# Tuning a nanobody against adenylate kinase

The target is adenylate kinase from Synechococcus sp., an enzyme that transfers phosphate between adenine nucleotides.

Target sequence: MKQRLLFLGPPGAGKGTQAALLCDRHGLRHLSTGDLLRAEVSAGSALGQEAESVMNRGELVSDSLVLAIVKAQLGALNGQGWLLDGFPRNVAQAEALDPLLQELNQPIEAVVLLELDDAVLIERLLSRGRDDDNEAVIRNRLVVYADKTEPLIEHYRQRGLLQSVEAHGSIEAITERIEGVLA

Starting nanobody: QVQLVESGGGLVQAGGSLRLSCAASGRTFSAYRMAWFRQAPGKEREFVAAVRYGGSTNYADSVKGRFTISRDNAKNTVFLQMNSLKPEDTAVYYCAAYVPDDDGNPFLSDAYWGQGTQVTVSS

Here is the predicted structure of the unmutated complex.
């Protein structure tokens, strides 16, 4: 199975759930950017002190901070495979990540794009009841997601890395589809 | 996508006030959390204030009690009322639009940015 992975998908597609399951089953290091930021905060590192101030205020995190954390995590791996979840989210971030991975001799082997109909995504996001106000807000956020993600998808498609996976059905069925495209 | 245009900057004496405006164009304004950032010469861009579509706000400690952010969702406009200005508030002020992230804080490169408006506070 391919060992250096990136997951992409819209909000509500189950990306985090599938990433965690796949990493647990196949011994991959799950590099969730939210978890990595929180771990640096818990460790009290220099990066963690910077991250804590930003996260507590609901602020935008610098791309350089996240890249530094990712570089440190990948540099500490002893041949273990990994899965990036939550970064990159746009082409500028992908272009910053590519030379980092090349320097480390750890290029991405596959990019899994979870796909699900907008109607299902809207239902899931409405049922969460978090900081979404209504269906119109959620629809606009999906439009923004699509606008930002399309160039990123094309970036990886042109490199022959993109694998699209239908994210409907049971958690187990989706995991099996993902495993099928990573064989 | 959204285009952002700031206005209202200028020269003001310490202790004075300014009101910045940010006009947003595009049909997805309700998707965005809106924010003001500022950048002084030789420094990194820093957070000032944010406002959600529903009106809840968040402020940097350095501006709490002096600055007030608001949004007019009918007019796709964001405001920053800056009172009791200090020389250290001197910076280019940028309007930002970004979508909340499921996994934590969004990144600087995820936001749409205006071109900025200069605020200069003389002593």
């Amino acid at each position: 199975m391919k060992q250096r992975l990136l997951f992409l998908g819209p909000p509500g597609a189950g990306k985090g759930t599938q990433a965690a399951l796949l990493c647990d089953r196949h011994g991959l290091r799950h590099l969730s950017t939210g978890d990595l930021l929180r771990a640096e905060v818990s460790a009290g590192s220099a990066l963690g002190q910077e991250a804590e101030s930003v996260m507590n205020r609901g602020e935008l995190v610098s791309d350089s901070l996240v890249l530094a954390i990712v570089k440190a995590q990948l540099g500490a791996l002893n041949g273990q495979g990994w899965l990036l979840d939550g970064f990159p989210r746009n082409v500028a971030q992908a272009e910053a990540l590519d030379p980092l991975l090349q320097e480390l001799n750890q290029p991405i082997e596959a990019v899994v794009l979870l796909e699900l109909d907008d109607a299902v995504l809207i239902e899931r996001l409405l049922s969460r009841g978090r900081d979404d106000d209504n269906e119109a807000v959620i629809r606009n956020r999906l439009v923004v997601y699509a606008d930002k993600t399309e160039p990123l998808i094309e970036h990886y498609r042109q490199r022959g890395l993109l694998q699209s996976v239908e994210a409907h059905g049971s958690i187990e069925a989706i995991t099996e589809r993902i495993e099928g495209v990573l064989a | 996508q959204v285009q952002l245009v700031e206005s209202g900057g200028g020269l003001v004496q310490a202790g004075g006030s300014l009101r910045l405006s940010c006009a947003a164009s595009g049909r997805t304004f309700s998707a965005y959390r809106m924010a003001w950032f500022r950048q002084a010469p030789g420094k990194e861009r820093e957070f000032v204030a944010a406002v959600r579509y529903g009106g809840s706000t968040n402020y940097a400690d350095s501006v709490k009690g002096r600055f007030t952010i608001s949004r007019d969702n009918a007019k796709n406009t964001v405001f920053l009322q800056m009172n009791s200005l200090k020389p250290e508030d001197t910076a280019v002020y940028y309007c930002a639009a970004y979508v909340p992230d499921d996994d934590g804080n969004p990144f600087l490169s995820d936001a749409y940015w205006g071109q900025g408006t200069q605020v200069t506070v003389s002593s």

Numbering runs sequentially along each chain, without an antibody scheme. The site spans the target's R57–V66 stretch, its neighbors F87, R89, N90 and Q93, and a helical face from V137 to K148. The nanobody's CDR3 loop reaches across these, while CDR1 lies against the helix. All structures and effects here are computed from predicted interfaces, not measured. Mutations are always in the binder, and each design is compared with the running best, initially the starting nanobody.

## N105M

In CDR3, N105 touches target M55, G58 and V61 and hydrogen-bonds to E59's backbone. Does N105M improve complementarity?

Prediction: No, binding worsens sharply. No reliable pose emerges. Methionine cannot make that side-chain hydrogen bond, which this version of the loop may need.

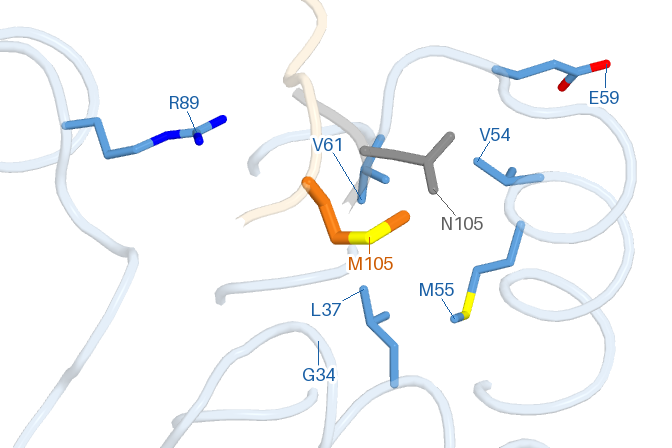
N105M near target M55, E59 and V61, with the old side chain gray, the new one orange and target residues blue. Only one of the repeated predictions is pictured each time, with dashes for its possible hydrogen bonds; the discussion ignores those that don't recur across predictions.

## T28E

In CDR1, T28 rests on target N140, V143 and V144. What happens to affinity with T28E?

Prediction: Affinity rises. E28 only grazes N140, but binder A31 gains a backbone hydrogen bond to that residue, and binder R33 forms a salt bridge with target D132. The benefit probably comes from CDR1 resettling. T28E joins the running best.

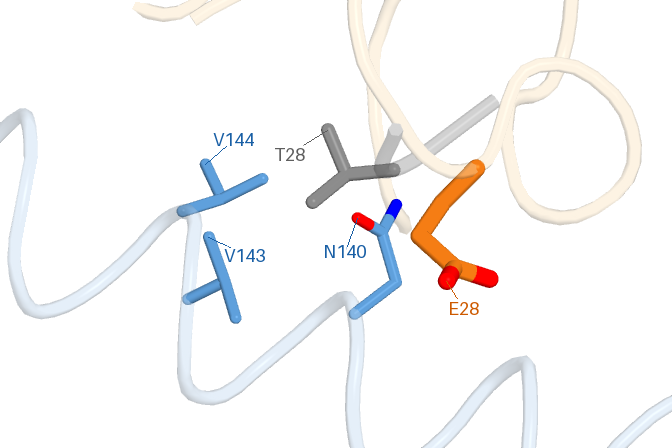
T28E beside target N140, V143 and V144.

## N105M and P106V

N105 touches target M55 and V61 and bonds to E59's backbone. Its neighbor P106 lies against target L60 and pairs backbones with V61. How does N105M with P106V rate?

Prediction: Beneficial, most likely. M105 packs against target L37 and its backbone bonds to R89, while V106 preserves proline's contacts. Removing the rigid proline may let methionine find a hydrophobic partner, although T28E is also new since N105M was tried alone. Both mutations carry forward.

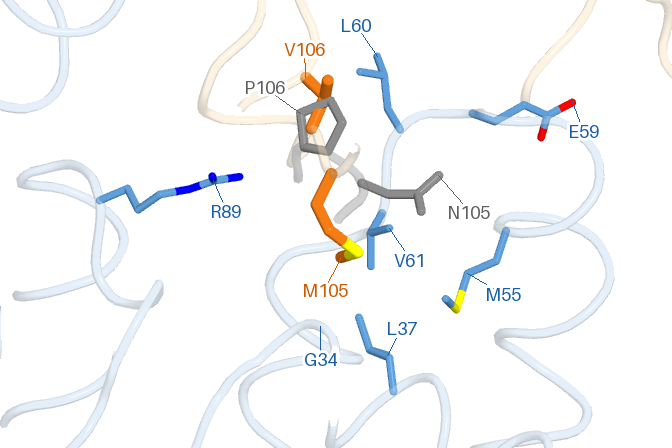
N105M and P106V among target L37, L60, V61 and R89.

## Y32F

In CDR1, Y32 leans on target N140. Does Y32F strengthen the binder's hold?

Prediction: No, binding gets weaker. The ring still meets N140, but binder E28 loses its contact with target A136. The hydroxyl may suit this polar neighborhood, though the contacts show no direct role for it.

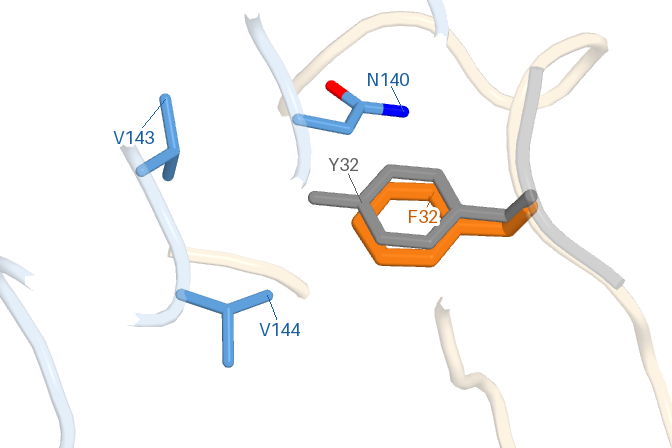
Y32F near target N140, V143 and V144.

## N58Y and V99P

CDR2's N58 hydrogen-bonds to target R57's backbone, and CDR3's V99 touches target N140 and R141. Would N58Y with V99P mature affinity?

Prediction: No, affinity erodes severely. The model finds no convincing pose. Tyrosine could disrupt the short polar link, or proline could distort CDR3; the pair leaves blame unresolved.

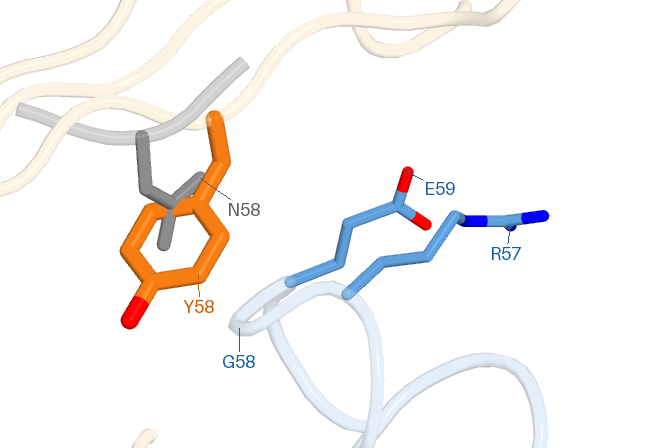
N58Y beside target R57, G58 and E59.

## Y98F

CDR3's Y98 sits against target L60. Does Y98F improve the fit?

Prediction: No, binding becomes much worse. F98 still touches L60, yet binder E28 and A31 both leave target A136. The hydroxyl may help organize the loops, but the local contacts do not explain so large a drop.

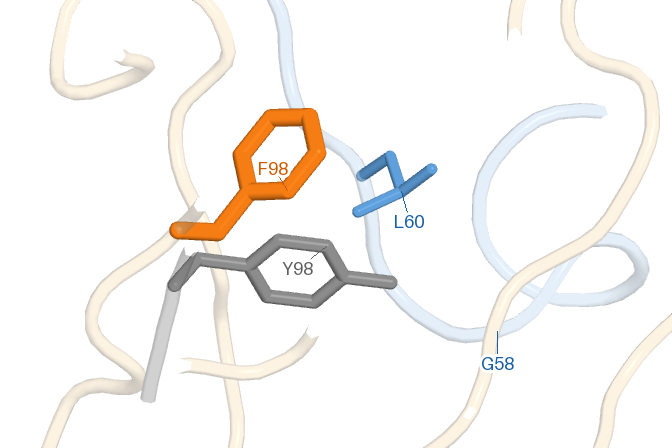
Y98F near target G58 and L60.

## Y32F and Y98L

Y32 contacts target N140, and Y98 contacts target L60. How does affinity respond to Y32F with Y98L?

Prediction: Affinity falls steeply. F32 moves to target V144, and L98 finds no lasting partner. Leucine may lack the reach for L60, although Y32F already carries its own penalty.

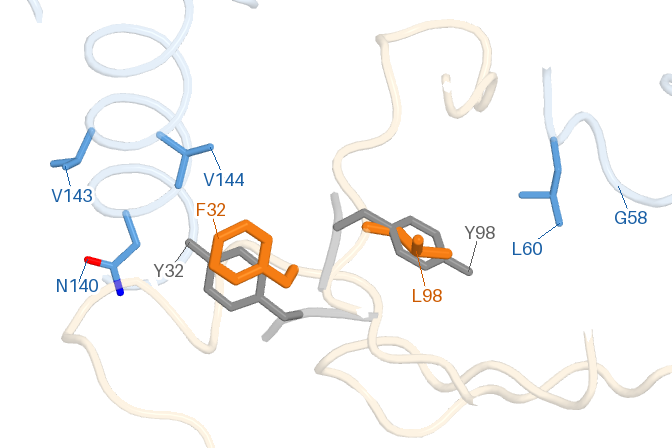
Y32F and Y98L with target L60, N140 and V144.

## A111E

CDR3's A111 just brushes target L60 and K148. How would you rate A111E?

Prediction: Very harmful, most likely. The complex has no dependable pose. A nearby lysine does not guarantee a salt bridge, and a larger, charged side chain may fit poorly beside L60.

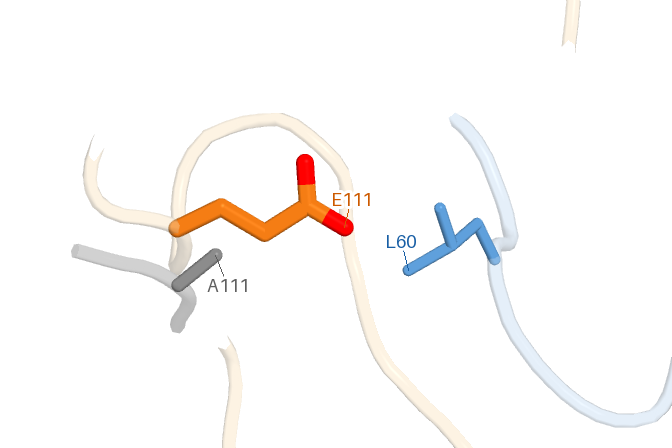
A111E near target L60.

## Y32K and F107W

Y32 rests on target N140, while CDR3's F107 nestles among target V61, V66, F87, R89 and Q93. Does Y32K with F107W tighten the grip?

Prediction: No, binding gets far weaker. No credible arrangement appears. Tryptophan may overfill the pocket, and lysine gives up an aromatic contact, so either could be responsible.

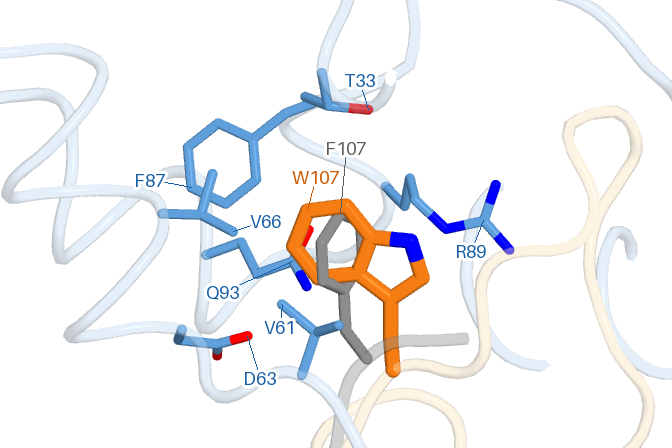
F107W among target V61, V66, F87, R89 and Q93.

## S109Y

CDR3's S109 hydrogen-bonds to target D63, N90 and Q93. Is S109Y an affinity-maturing mutation?

Prediction: No, it erodes affinity. Y109 lies against target N90, A92 and K148, but serine's hydrogen bonds disappear and binder F107 loses touch with Q93. The ring's packing apparently cannot replace a compact polar network.

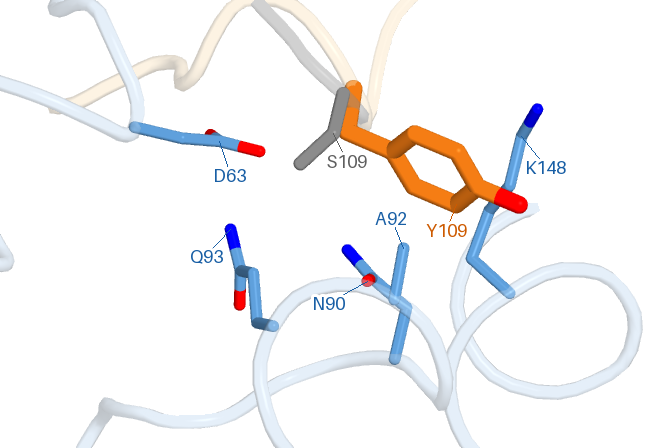
S109Y with target D63, N90, A92, Q93 and K148.

## N58Y and M105N

N58 bonds to target R57's backbone. M105 packs against target L37, with a backbone bond to R89. Does N58Y with M105N improve complementarity?

Prediction: No, binding worsens greatly. Y58 scarcely reaches R57, and N105 keeps the R89 bond but loses L37. Both losses plausibly matter, though neither is isolated here.

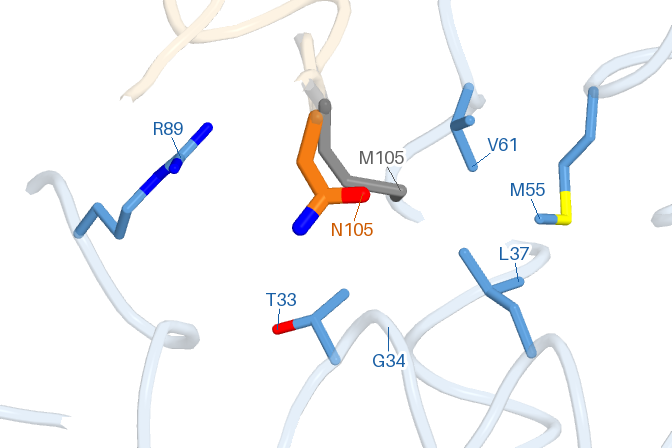
M105N near target L37, V61 and R89.

## V106D

V106 touches target L60 and pairs backbones with V61. What does V106D do to affinity?

Prediction: Affinity falls. D106 keeps both interactions, so the cost may lie in pulling a charged group away from water and placing it against hydrophobic L60.

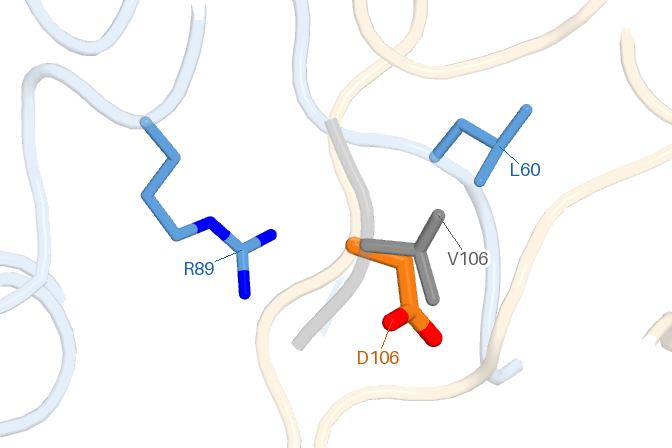
V106D beside target L60 and R89.

## R52N and V106I

CDR2's R52 hydrogen-bonds to target R57's backbone, while V106 contacts target L60 and V61. How does R52N with V106I rate?

Prediction: Neutral, most likely. I106 reproduces valine's contacts, and N52 gives up R57 for a faint touch on target D132. Both mutations seem tolerable, unless their effects cancel. Neither carries forward.

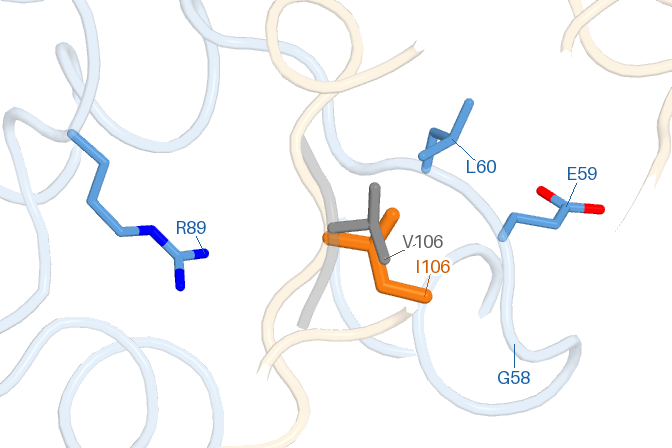
V106I near target E59 and L60.

## L108T and D110F

In CDR3, L108 packs against target L60 and S62 and pairs backbones with V61. D110 hydrogen-bonds to target N90. Does L108T with D110F strengthen the hold?

Prediction: No, binding gets much weaker. The pose becomes uncertain. Threonine offers L60 less hydrophobic surface, and phenylalanine may crowd N90, but their shares cannot be separated.

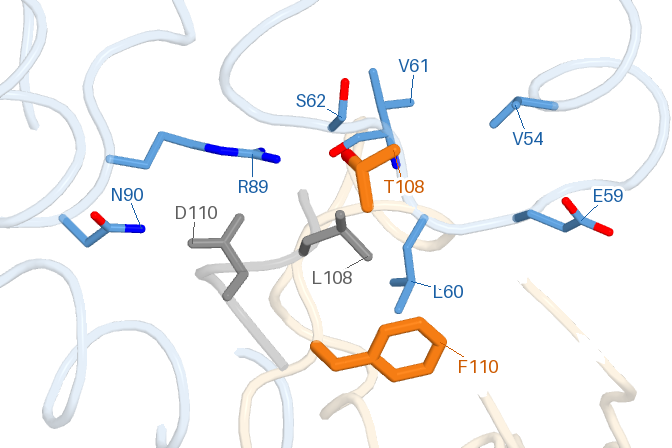
L108T and D110F near target L60, S62 and N90, with the variant overlaid on the earlier design's pose.

## E28I

E28 touches target A136, and its backbone bonds to N140. Would E28I mature affinity?

Prediction: No, affinity erodes heavily. I28 settles on target N140 and V144, much as threonine did, and binder A31 loses A136 and its bond to N140. Both branched side chains may draw CDR1 into a less favorable position.

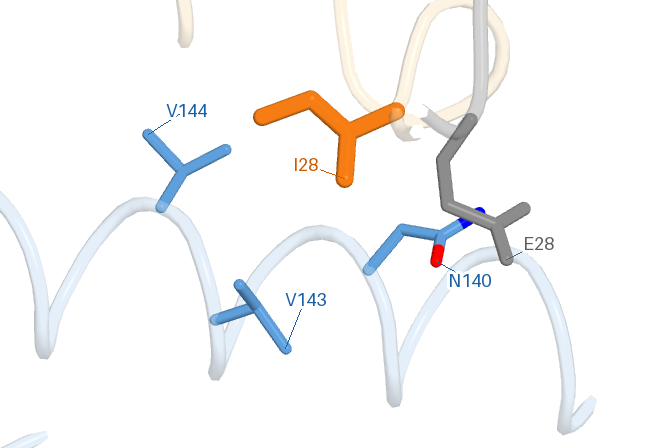
E28I near target N140, V143 and V144, with the old binder overlaid on the new pose.

## P100L and D110G

CDR3's P100 makes a backbone hydrogen bond to target R141, and D110 bonds to target N90. Does P100L with D110G improve complementarity?

Prediction: Yes, binding improves. L100 keeps the R141 bond and adds packing against target E59, while G110 only skims V144 and K148. Binder R33 and R52 both gain salt bridges to E59. A more flexible CDR3 may allow this adjustment, though neither mutation earns the credit alone. Both are kept.

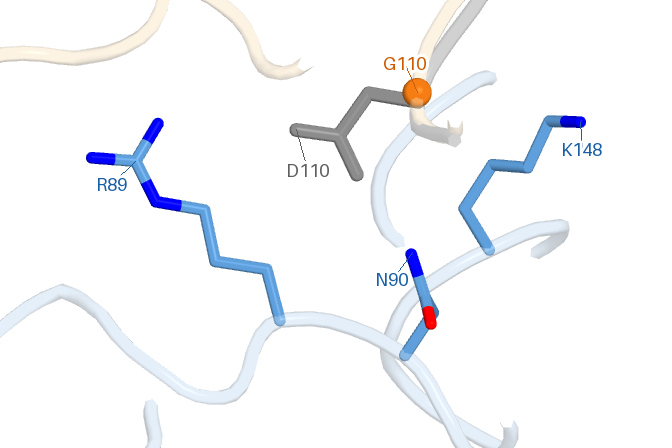
D110G near target R89, N90 and K148.

## The resulting design

The overall best carries T28E, P100L, N105M, P106V and D110G. It is predicted to bind far better than the start, with a confidently modelled interface.

Final sequence: QVQLVESGGGLVQAGGSLRLSCAASGREFSAYRMAWFRQAPGKEREFVAAVRYGGSTNYADSVKGRFTISRDNAKNTVFLQMNSLKPEDTAVYYCAAYVLDDDGMVFLSGAYWGQGTQVTVSS

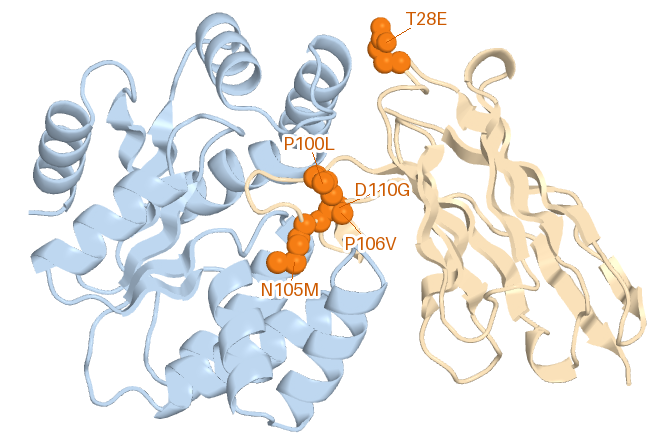
The final complex, with the target pale blue, the binder pale orange and side chains that differ from the start as orange spheres.

## What this target wants

The predictions favor a CDR3 that pairs backbones with target V61 and surrounds L60 with hydrophobic groups: tyrosine at binder position 98, valine or perhaps isoleucine at 106, and leucine at 108. Binder F107 fills the neighboring pocket, and M105 reaches target L37 in the loop that carries V106.

Around this core, the models favor polar partners: small S109 for target D63, N90 and Q93, acidic D101 and D103 for target R89, and basic R33 and R52 for target E59. Along the helix they prefer binder E28 and Y32 near target N140, and they favor L100 and G110 as a pair.

They discourage removing the hydroxyl from binder Y32 or Y98, adding negative charge at 106 or 111, putting a bulky ring at 109, or placing isoleucine at 28. N58Y, V99P, Y32K, Y98L, F107W, L108T and D110F fare poorly too, but only appear in combinations, so their individual effects remain uncertain.